# A minibinder and its variants against the ribonuclease P protein

The starting design is a 94-residue minibinder with five β-strands, and modelling gives it no reliable position on its target, the ribonuclease P protein component from Peptoniphilaceae. All structures and binding effects described here are predicted, not measured.

Target sequence: MDKKYFLKKDNDFKKVYKKRKTFGNRNYTLYIRRNGLDHSRMGFSINKKVGKAVVRNKIKRRLRVLYGEVFSNLPIGYDLVVVVKNNVPDMTFGEMKSSFNHLMRVSKMIKRDKRS

Starting design: EEPYINIENKGEKPSKEEALKILSEAVKKMPKVAETGVEINLGDMDLNLFKLGNKVYMSLIIFDKKKKHLEVKMETVELKDLDLSKLIDKLFEQ

Predicted structure:
Amino acid sequence: MDKKYFLKKDNDFKKVYKKRKTFGNRNYTLYIRRNGLDHSRMGFSINKKVGKAVVRNKIKRRLRVLYGEVFSNLPIGYDLVVVVKNNVPDMTFGEMKSSFNHLMRVSKMIKRDKRS
Amino acid sequence: EEPYINIENKGEKPSKEEALKILSEAVKKMPKVAETGVEINLGDMDLNLFKLGNKVYMSLIIFDKKKKHLEVKMETVELKDLDLSKLIDKLFEQ
């Protein structure tokens, strides 16, 4: 995915946090803010308490894959921040995917689907 | 059927008394479904409570202005041991 579809600058995370809508489940918190761009961006916040760097990088890679899978279904013009909770390192990719897709549905970033 | 309830409080940091009221009302709105939760905006911090069975998974998210990143504190408690007044006192210590 193009680098422009990711949120990486600390100031951009601050902007989302200050005026955010918030959704969550057991595994993630999602912050959402309109950005005024012609595309959406997603960033990941993975605290050091979640795990060591190797573990955190693995989680980030998996979340990038999951973001890529839903990307074409996301509405345009939103900045999204996914905050990872401390039980995520123990999850399989399938469990991460199921929980991530649930988060996207409860936040209405993707349409509810009978199959997942 | 909504597995998660989001409760937003705009912009203003509440007093201790207001925060306790907001949190108490939010906890009452948690659905009876075992895997549900609530996210509570307390001004410059977010408190997430997620109930699973008899446990509550708590996370507190703050944007640290000096470090310019999100700080996350996490804790798990038994539902019966959840003391909202004590939690609010601790949050307002800072």
């Amino acid at each position: 995915m193009d680098k422009k579809y990711f949120l990486k600058k600390d100031n951009d995370f601050k902007k989302v946090y200050k005026k955010r809508k918030t959704f969550g489940n057991r595994n993630y918190t999602l912050y959402i803010r309109r950005n005024g761009l012609d595309h959406s961006r997603m960033g990941f916040s993975i605290n050091k308490k979640v795990g060591k760097a190797v573990v955190r990088n693995k989680i980030k890679r998996r979340l990038r894959v999951l973001y890529g899978e839903v990307f074409s279904n996301l509405p345009i013009g939103y900045d999204l921040v996914v905050v990872v909770k401390n039980n995520v390192p123990d999850m399989t990719f399938g469990e991460m995917k199921s929980s991530f897709n649930h988060l996207m549905r409860v936040s209405k970033m993707i349409k509810r689907d009978k199959r997942s | 059927e909504e597995p998660y309830i989001n409760i937003e409080n705009k912009g203003e940091k509440p007093s201790k008394e207001e925060a306790l009221k907001i949190l108490s009302e939010a906890v009452k709105k948690m659905p009876k479904v075992a895997e549900t939760g609530v996210e509570i905006n307390l001004g410059d911090m977010d408190l997430n409570l997620f109930k699973l069975g008899n446990k509550v998974y708590m996370s507190l998210i703050i944007f640290d202005k000096k470090k310019k990143h999100l700080e996350v504190k996490m804790e798990t408690v038994e539902l019966k041991d959840l003391d909202l007044s004590k939690l609010i006192d601790k949050l307002f210590e800072q």

Each candidate is made from the best design so far, the incumbent, and compared with it. Residues belong to the binder unless identified as the target's.

## E8->Y and M45->Y

With E8->Y in strand 1 and M45->Y in strand 3, predicted binding is weaker. Two aromatic rings replace an acid and a flexible hydrophobic side chain, but neither design docks reliably, so contacts cannot explain the difference.

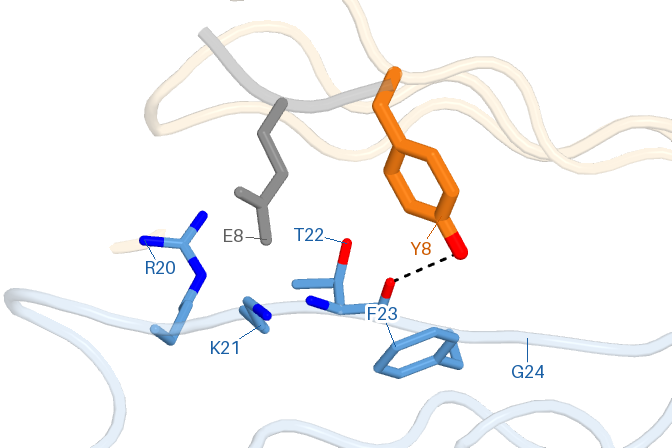
E8->Y, with the old side chain in gray, the new one in orange and target residues R20 to G24 in blue. In every panel, a dashed line is a polar contact in that particular model; only those that persist from model to model count as bonds in the text.

## M45->F and D46->Y

The strand 3 pair M45->F and D46->Y is inferior by the score. It adds aromatic surface and removes a negative charge, yet the binder's placement remains too uncertain to interpret.

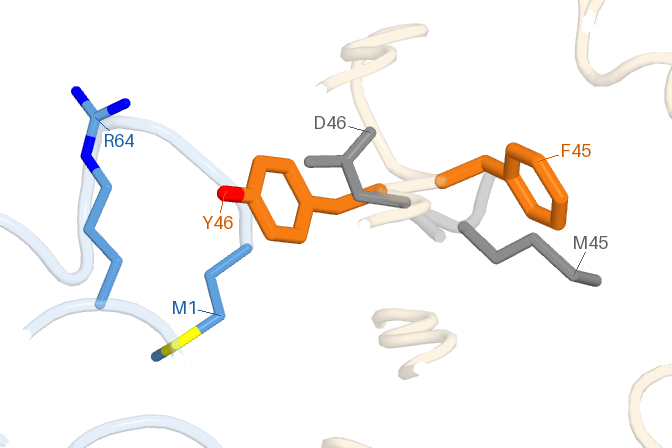
M45->F and D46->Y with target M1 and R64, the old binder overlaid on the new pose.

## Y57->K and K68->F

Combining Y57->K in strand 4 with K68->F in a loop weakens predicted binding. A ring and a positive charge effectively trade places, again without a dependable pose. The starting design remains the incumbent.

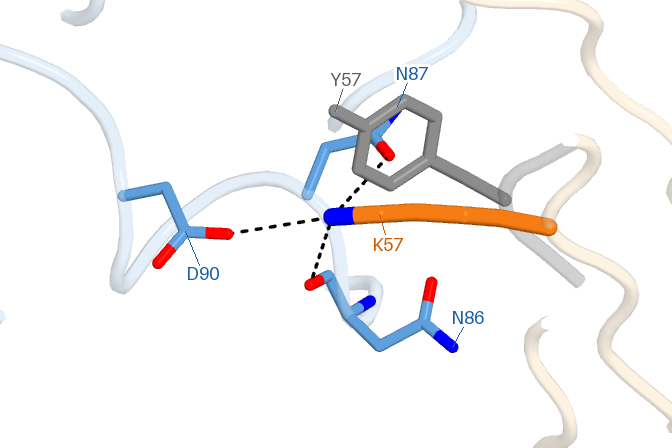
Y57->K with target N86, N87 and D90, the old binder overlaid on the new pose.

## L70->P

With L70->P, in the loop before strand 5, predicted binding is far stronger. The binder now has a well-defined pose, with P70 resting against target Y17, in a helix, and target V83, in a strand.

Leucine and proline are both nonpolar, but proline's compact ring also restricts the backbone, and it plausibly holds the loop in a shape that fits this patch. As the only mutation, it accounts for the gain. This candidate becomes the incumbent.

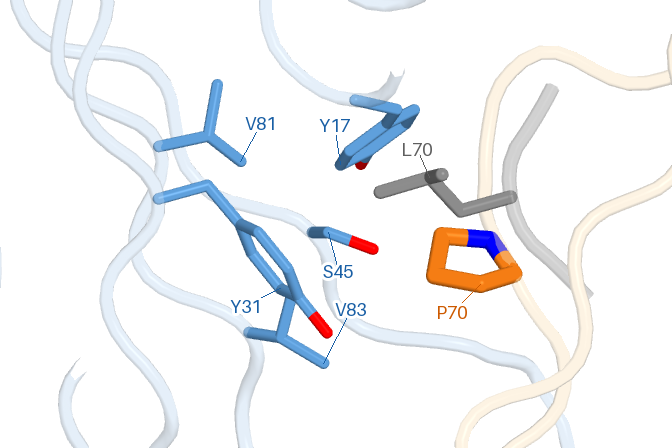
L70->P with target Y17, Y31, S45, V81 and V83.

## P3->D and Q94->W

The candidate carrying P3->D and Q94->W, at opposite ends of the chain, is inferior by the score. Neither residue at position 3 keeps in contact with the target. Q94 grazes target K49, whereas tryptophan finds no lasting partner. These small differences do little to explain the result.

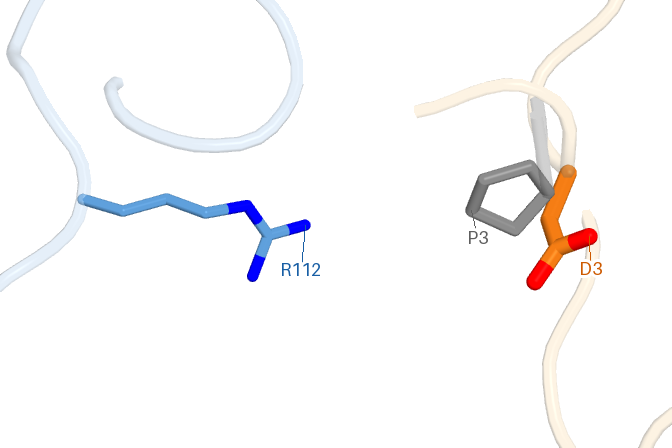
P3->D with target R112.

## G43->W and N48->Y

Together, G43->W and N48->Y make predicted binding much weaker. The loop glycine brushes target R20, while W43 makes no consistent contact. In strand 3, N48 lies just within reach of target T29 and K85; tyrosine leans on target G24 and N25 instead.

Elsewhere, N6 loses its hydrogen bond to the backbone of target T22, and E35 lets go of target H102. One or both bulky rings may push the binder's strands out of position.

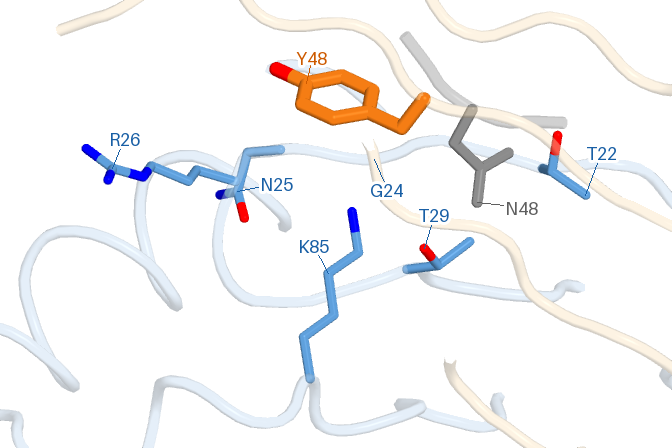
N48->Y with target G24, N25, T29 and K85.

## K65->E

The loop mutation K65->E leaves predicted binding essentially unchanged. Both residues hydrogen-bond to target K14 through their own backbone, which probably explains why reversing the side chain's charge matters so little. The incumbent keeps K65.

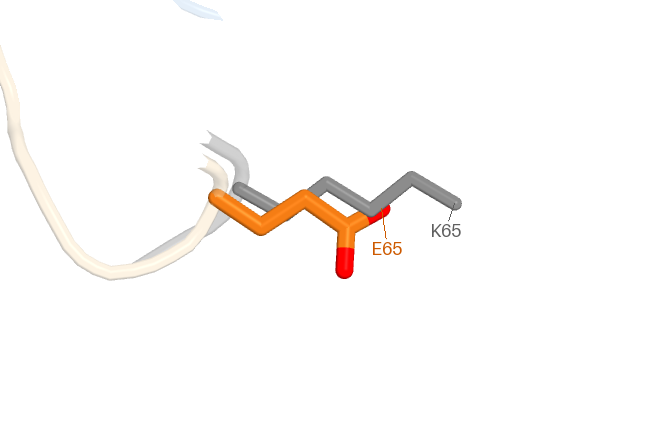
K65->E, with no target residue near enough to be shown.

## N41->Y and P70->F

Pairing N41->Y with P70->F gives a candidate that is far inferior by the score. In the incumbent, N41 of strand 2 lies against target R20 and hydrogen-bonds to target T22, while P70 meets target Y17 and V83. After the mutations, the binder can no longer be placed reliably.

Loss of proline is the likely cause, since the designs with leucine here also lack a clear pose, although Y41 may contribute.

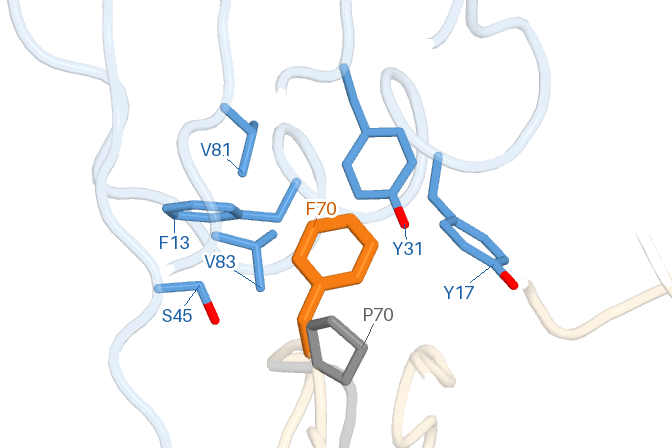
P70->F with target F13, Y17, Y31 and V83.

## N6->D and E35->W

Predicted binding is much weaker with N6->D in strand 1 and E35->W in strand 2. N6 hydrogen-bonds to the backbone of target T22, and E35 both touches and hydrogen-bonds to target H102. Neither replacement keeps a partner. Aspartate lacks asparagine's hydrogen-bond donor and tryptophan lacks glutamate's acceptors, so either could be responsible.

F63 gains contact with target R20, but M74 leaves target N87, and the salt bridge from E2 to target K108 disappears.

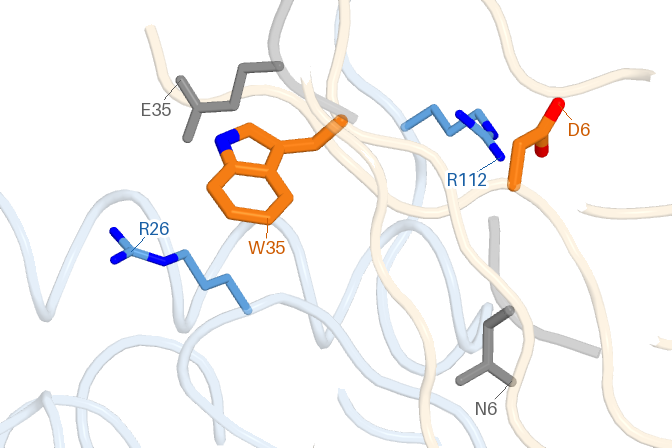
N6->D and E35->W with target R26 and R112, the old binder overlaid on the new pose.

## F50->H and H69->L

F50->H with H69->L is inferior by the score. From strand 3, F50 spans target N25, R26 and H102; the smaller, more polar histidine meets target G24 and N25. In the loop, leucine preserves the contact of H69 with target S45 but cannot supply its hydrogen bond.

New packing by Y4, L52 and F63 apparently fails to offset these changes and the loss of the E2 and E35 interactions.

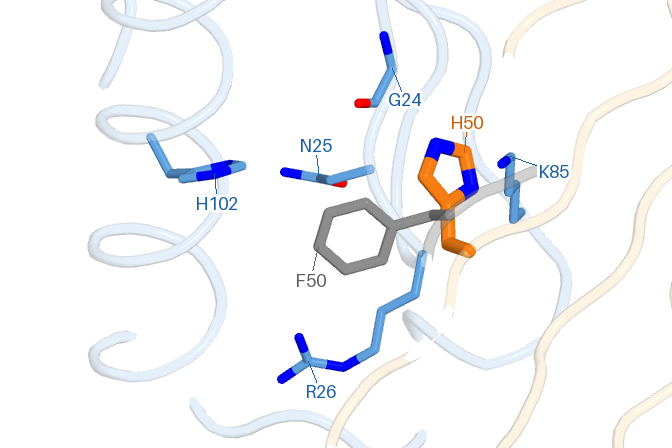
F50->H with target G24, N25, R26 and H102.

## I61->Y

On its own, I61->Y in strand 4 makes predicted binding far weaker. Isoleucine only skims target T29 and Y31, whereas tyrosine hydrogen-bonds to target T29 and presses against target V83.

Farther away, some contacts form, but E2, Y4 and E35 lose interactions with target K108, V106 and H102, respectively. The larger ring may act as a wedge, gaining local contacts at the expense of the overall fit.

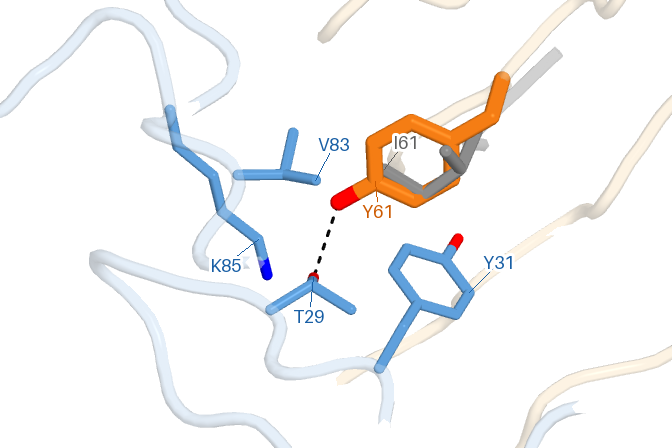
I61->Y with target T29, Y31, V83 and K85.

## P3->A and G43->I

The loop mutations P3->A and G43->I yield weaker predicted binding. Position 3 stays unengaged, position 43 loses its faint contact with target R20, and the E2 salt bridge to target K108 breaks. Proline and glycine have unusual backbone preferences, so the cost may lie in loop shape.

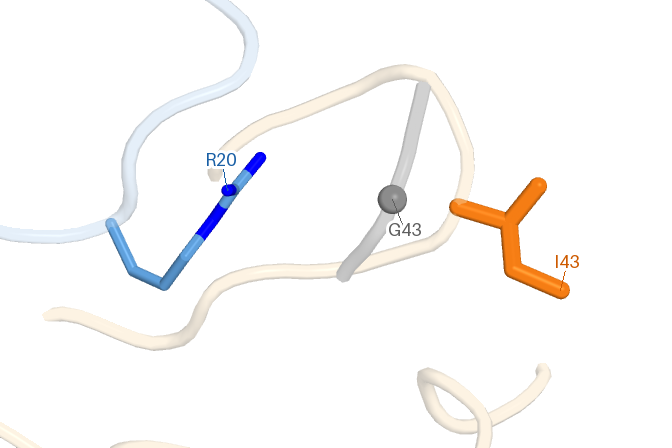
G43->I with target R20.

## Y4->R and F63->Y

With Y4->R in strand 1 and F63->Y in a loop, the candidate is inferior by the score. R4 retains contact with target V106 and adds a hydrogen bond to the backbone of target G24. Y63 stays against target Y17 and Y31, hydrogen-bonds to the latter and also reaches target R20.

These local gains do not explain the outcome. Changes elsewhere are mixed, and include loss of the E2 salt bridge and of V72 packing against target K85.

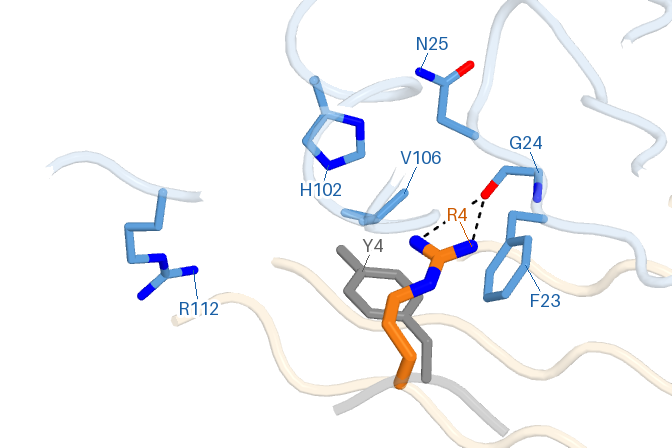
Y4->R with target G24, H102 and V106.

## E39->V and E71->L

Introducing E39->V in strand 2 and E71->L in strand 5 weakens predicted binding. E39 lies along target T22 and F23 and hydrogen-bonds to the backbone of target G24; the shorter valine reaches only target T22. Position 71 exchanges a marginal contact with target N47 for packing against target K49. Y4 and N41 gain interactions while E2, E35 and F50 lose some, and the cost cannot be assigned to either mutation.

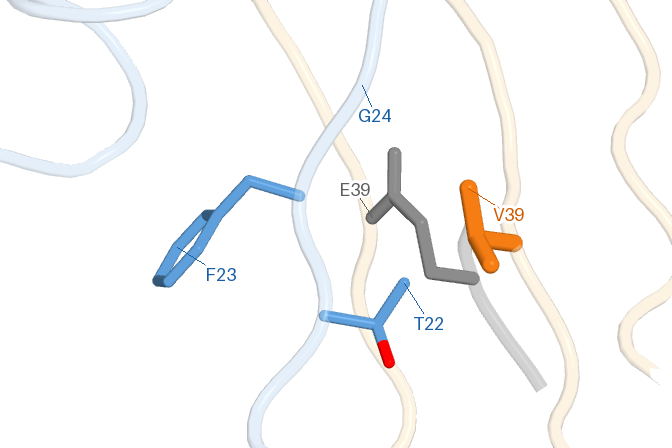
E39->V with target T22, F23 and G24.

## E39->I and N48->Q

Introducing E39->I and N48->Q strengthens predicted binding. Isoleucine gives up the hydrogen bond to target G24 but, unlike valine, keeps contact with both target T22 and F23. Glutamine, one methylene longer than asparagine, turns glancing contacts with target T29 and K85 into hydrogen bonds.

Among other shifts, E35 moves its hydrogen bond from target H102 to the backbone of target R26. Nonpolar packing at 39 and longer polar reach at 48 may both help, and both mutations pass into the new incumbent.

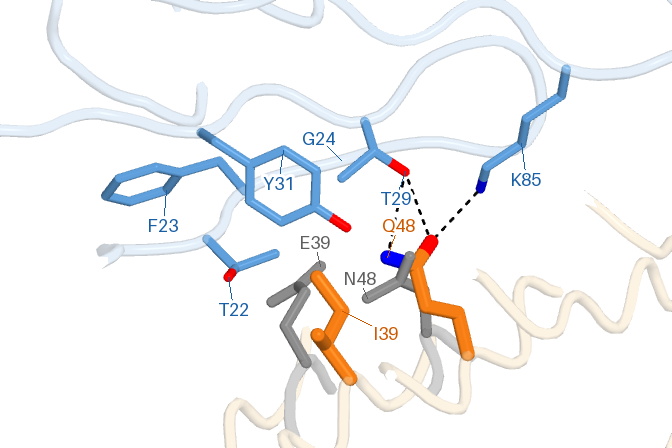
E39->I and N48->Q with target T22, F23, T29 and K85.

## G37->N and N41->D

The strand 2 pair G37->N and N41->D is superior by the score. N37 settles against target G24, where glycine has no regular contact. D41 only grazes target R20, to which N41 hydrogen-bonds, so the opposite charges do not produce a salt bridge.

P3 and E35 lose some contacts, but strand 1 engages more fully: Y4 meets target H102, N6 meets target F23, and E8 hydrogen-bonds to the backbone of target T22. The benefit may therefore be partly indirect. Both mutations are kept.

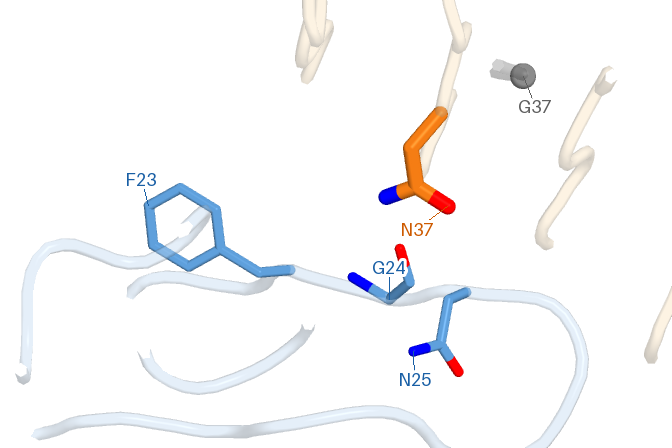
G37->N with target F23, G24 and N25.

## The resulting design and what the target favors

The best design of the series carries G37->N, E39->I, N41->D, N48->Q and L70->P. Its modelled interface is well defined, and its predicted binding is far stronger than that of the start.

Final design: EEPYINIENKGEKPSKEEALKILSEAVKKMPKVAETNVIIDLGDMDLQLFKLGNKVYMSLIIFDKKKKHPEVKMETVELKDLDLSKLIDKLFEQ

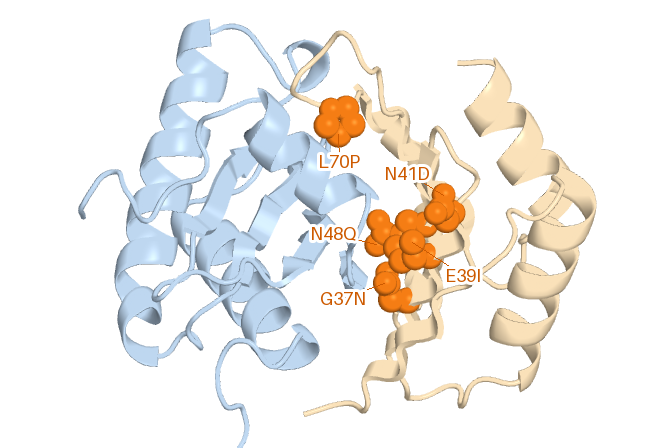
The final complex, with the target pale blue, the binder pale orange and side chains that differ from the start as orange spheres.

The predictions most clearly favor proline at binder position 70, against target Y17 and V83. Around it, the aromatic F63 covers target Y17 and Y31, H69 hydrogen-bonds to target S45, and the nonpolar V72 and M74 lie against the target loop containing K85. Salt bridges join E1, D46 and K68 to target R105, R20 and D10, respectively.

Along target T22 to T29, the predictions favor hydrogen-bonding side chains at binder positions 6, 8 and 48, asparagine at 37, isoleucine at 39 and phenylalanine at 50, with Y4 and E35 meeting target H102 nearby. These preferences come from paired mutations and are individually less certain.

The changes to avoid, by these predictions, are replacing P70 and enlarging I61 to tyrosine, and probably placing large side chains at 43 or aromatic rings at 35 and 48. An added local contact is a poor guide unless the rest of the interface also fits.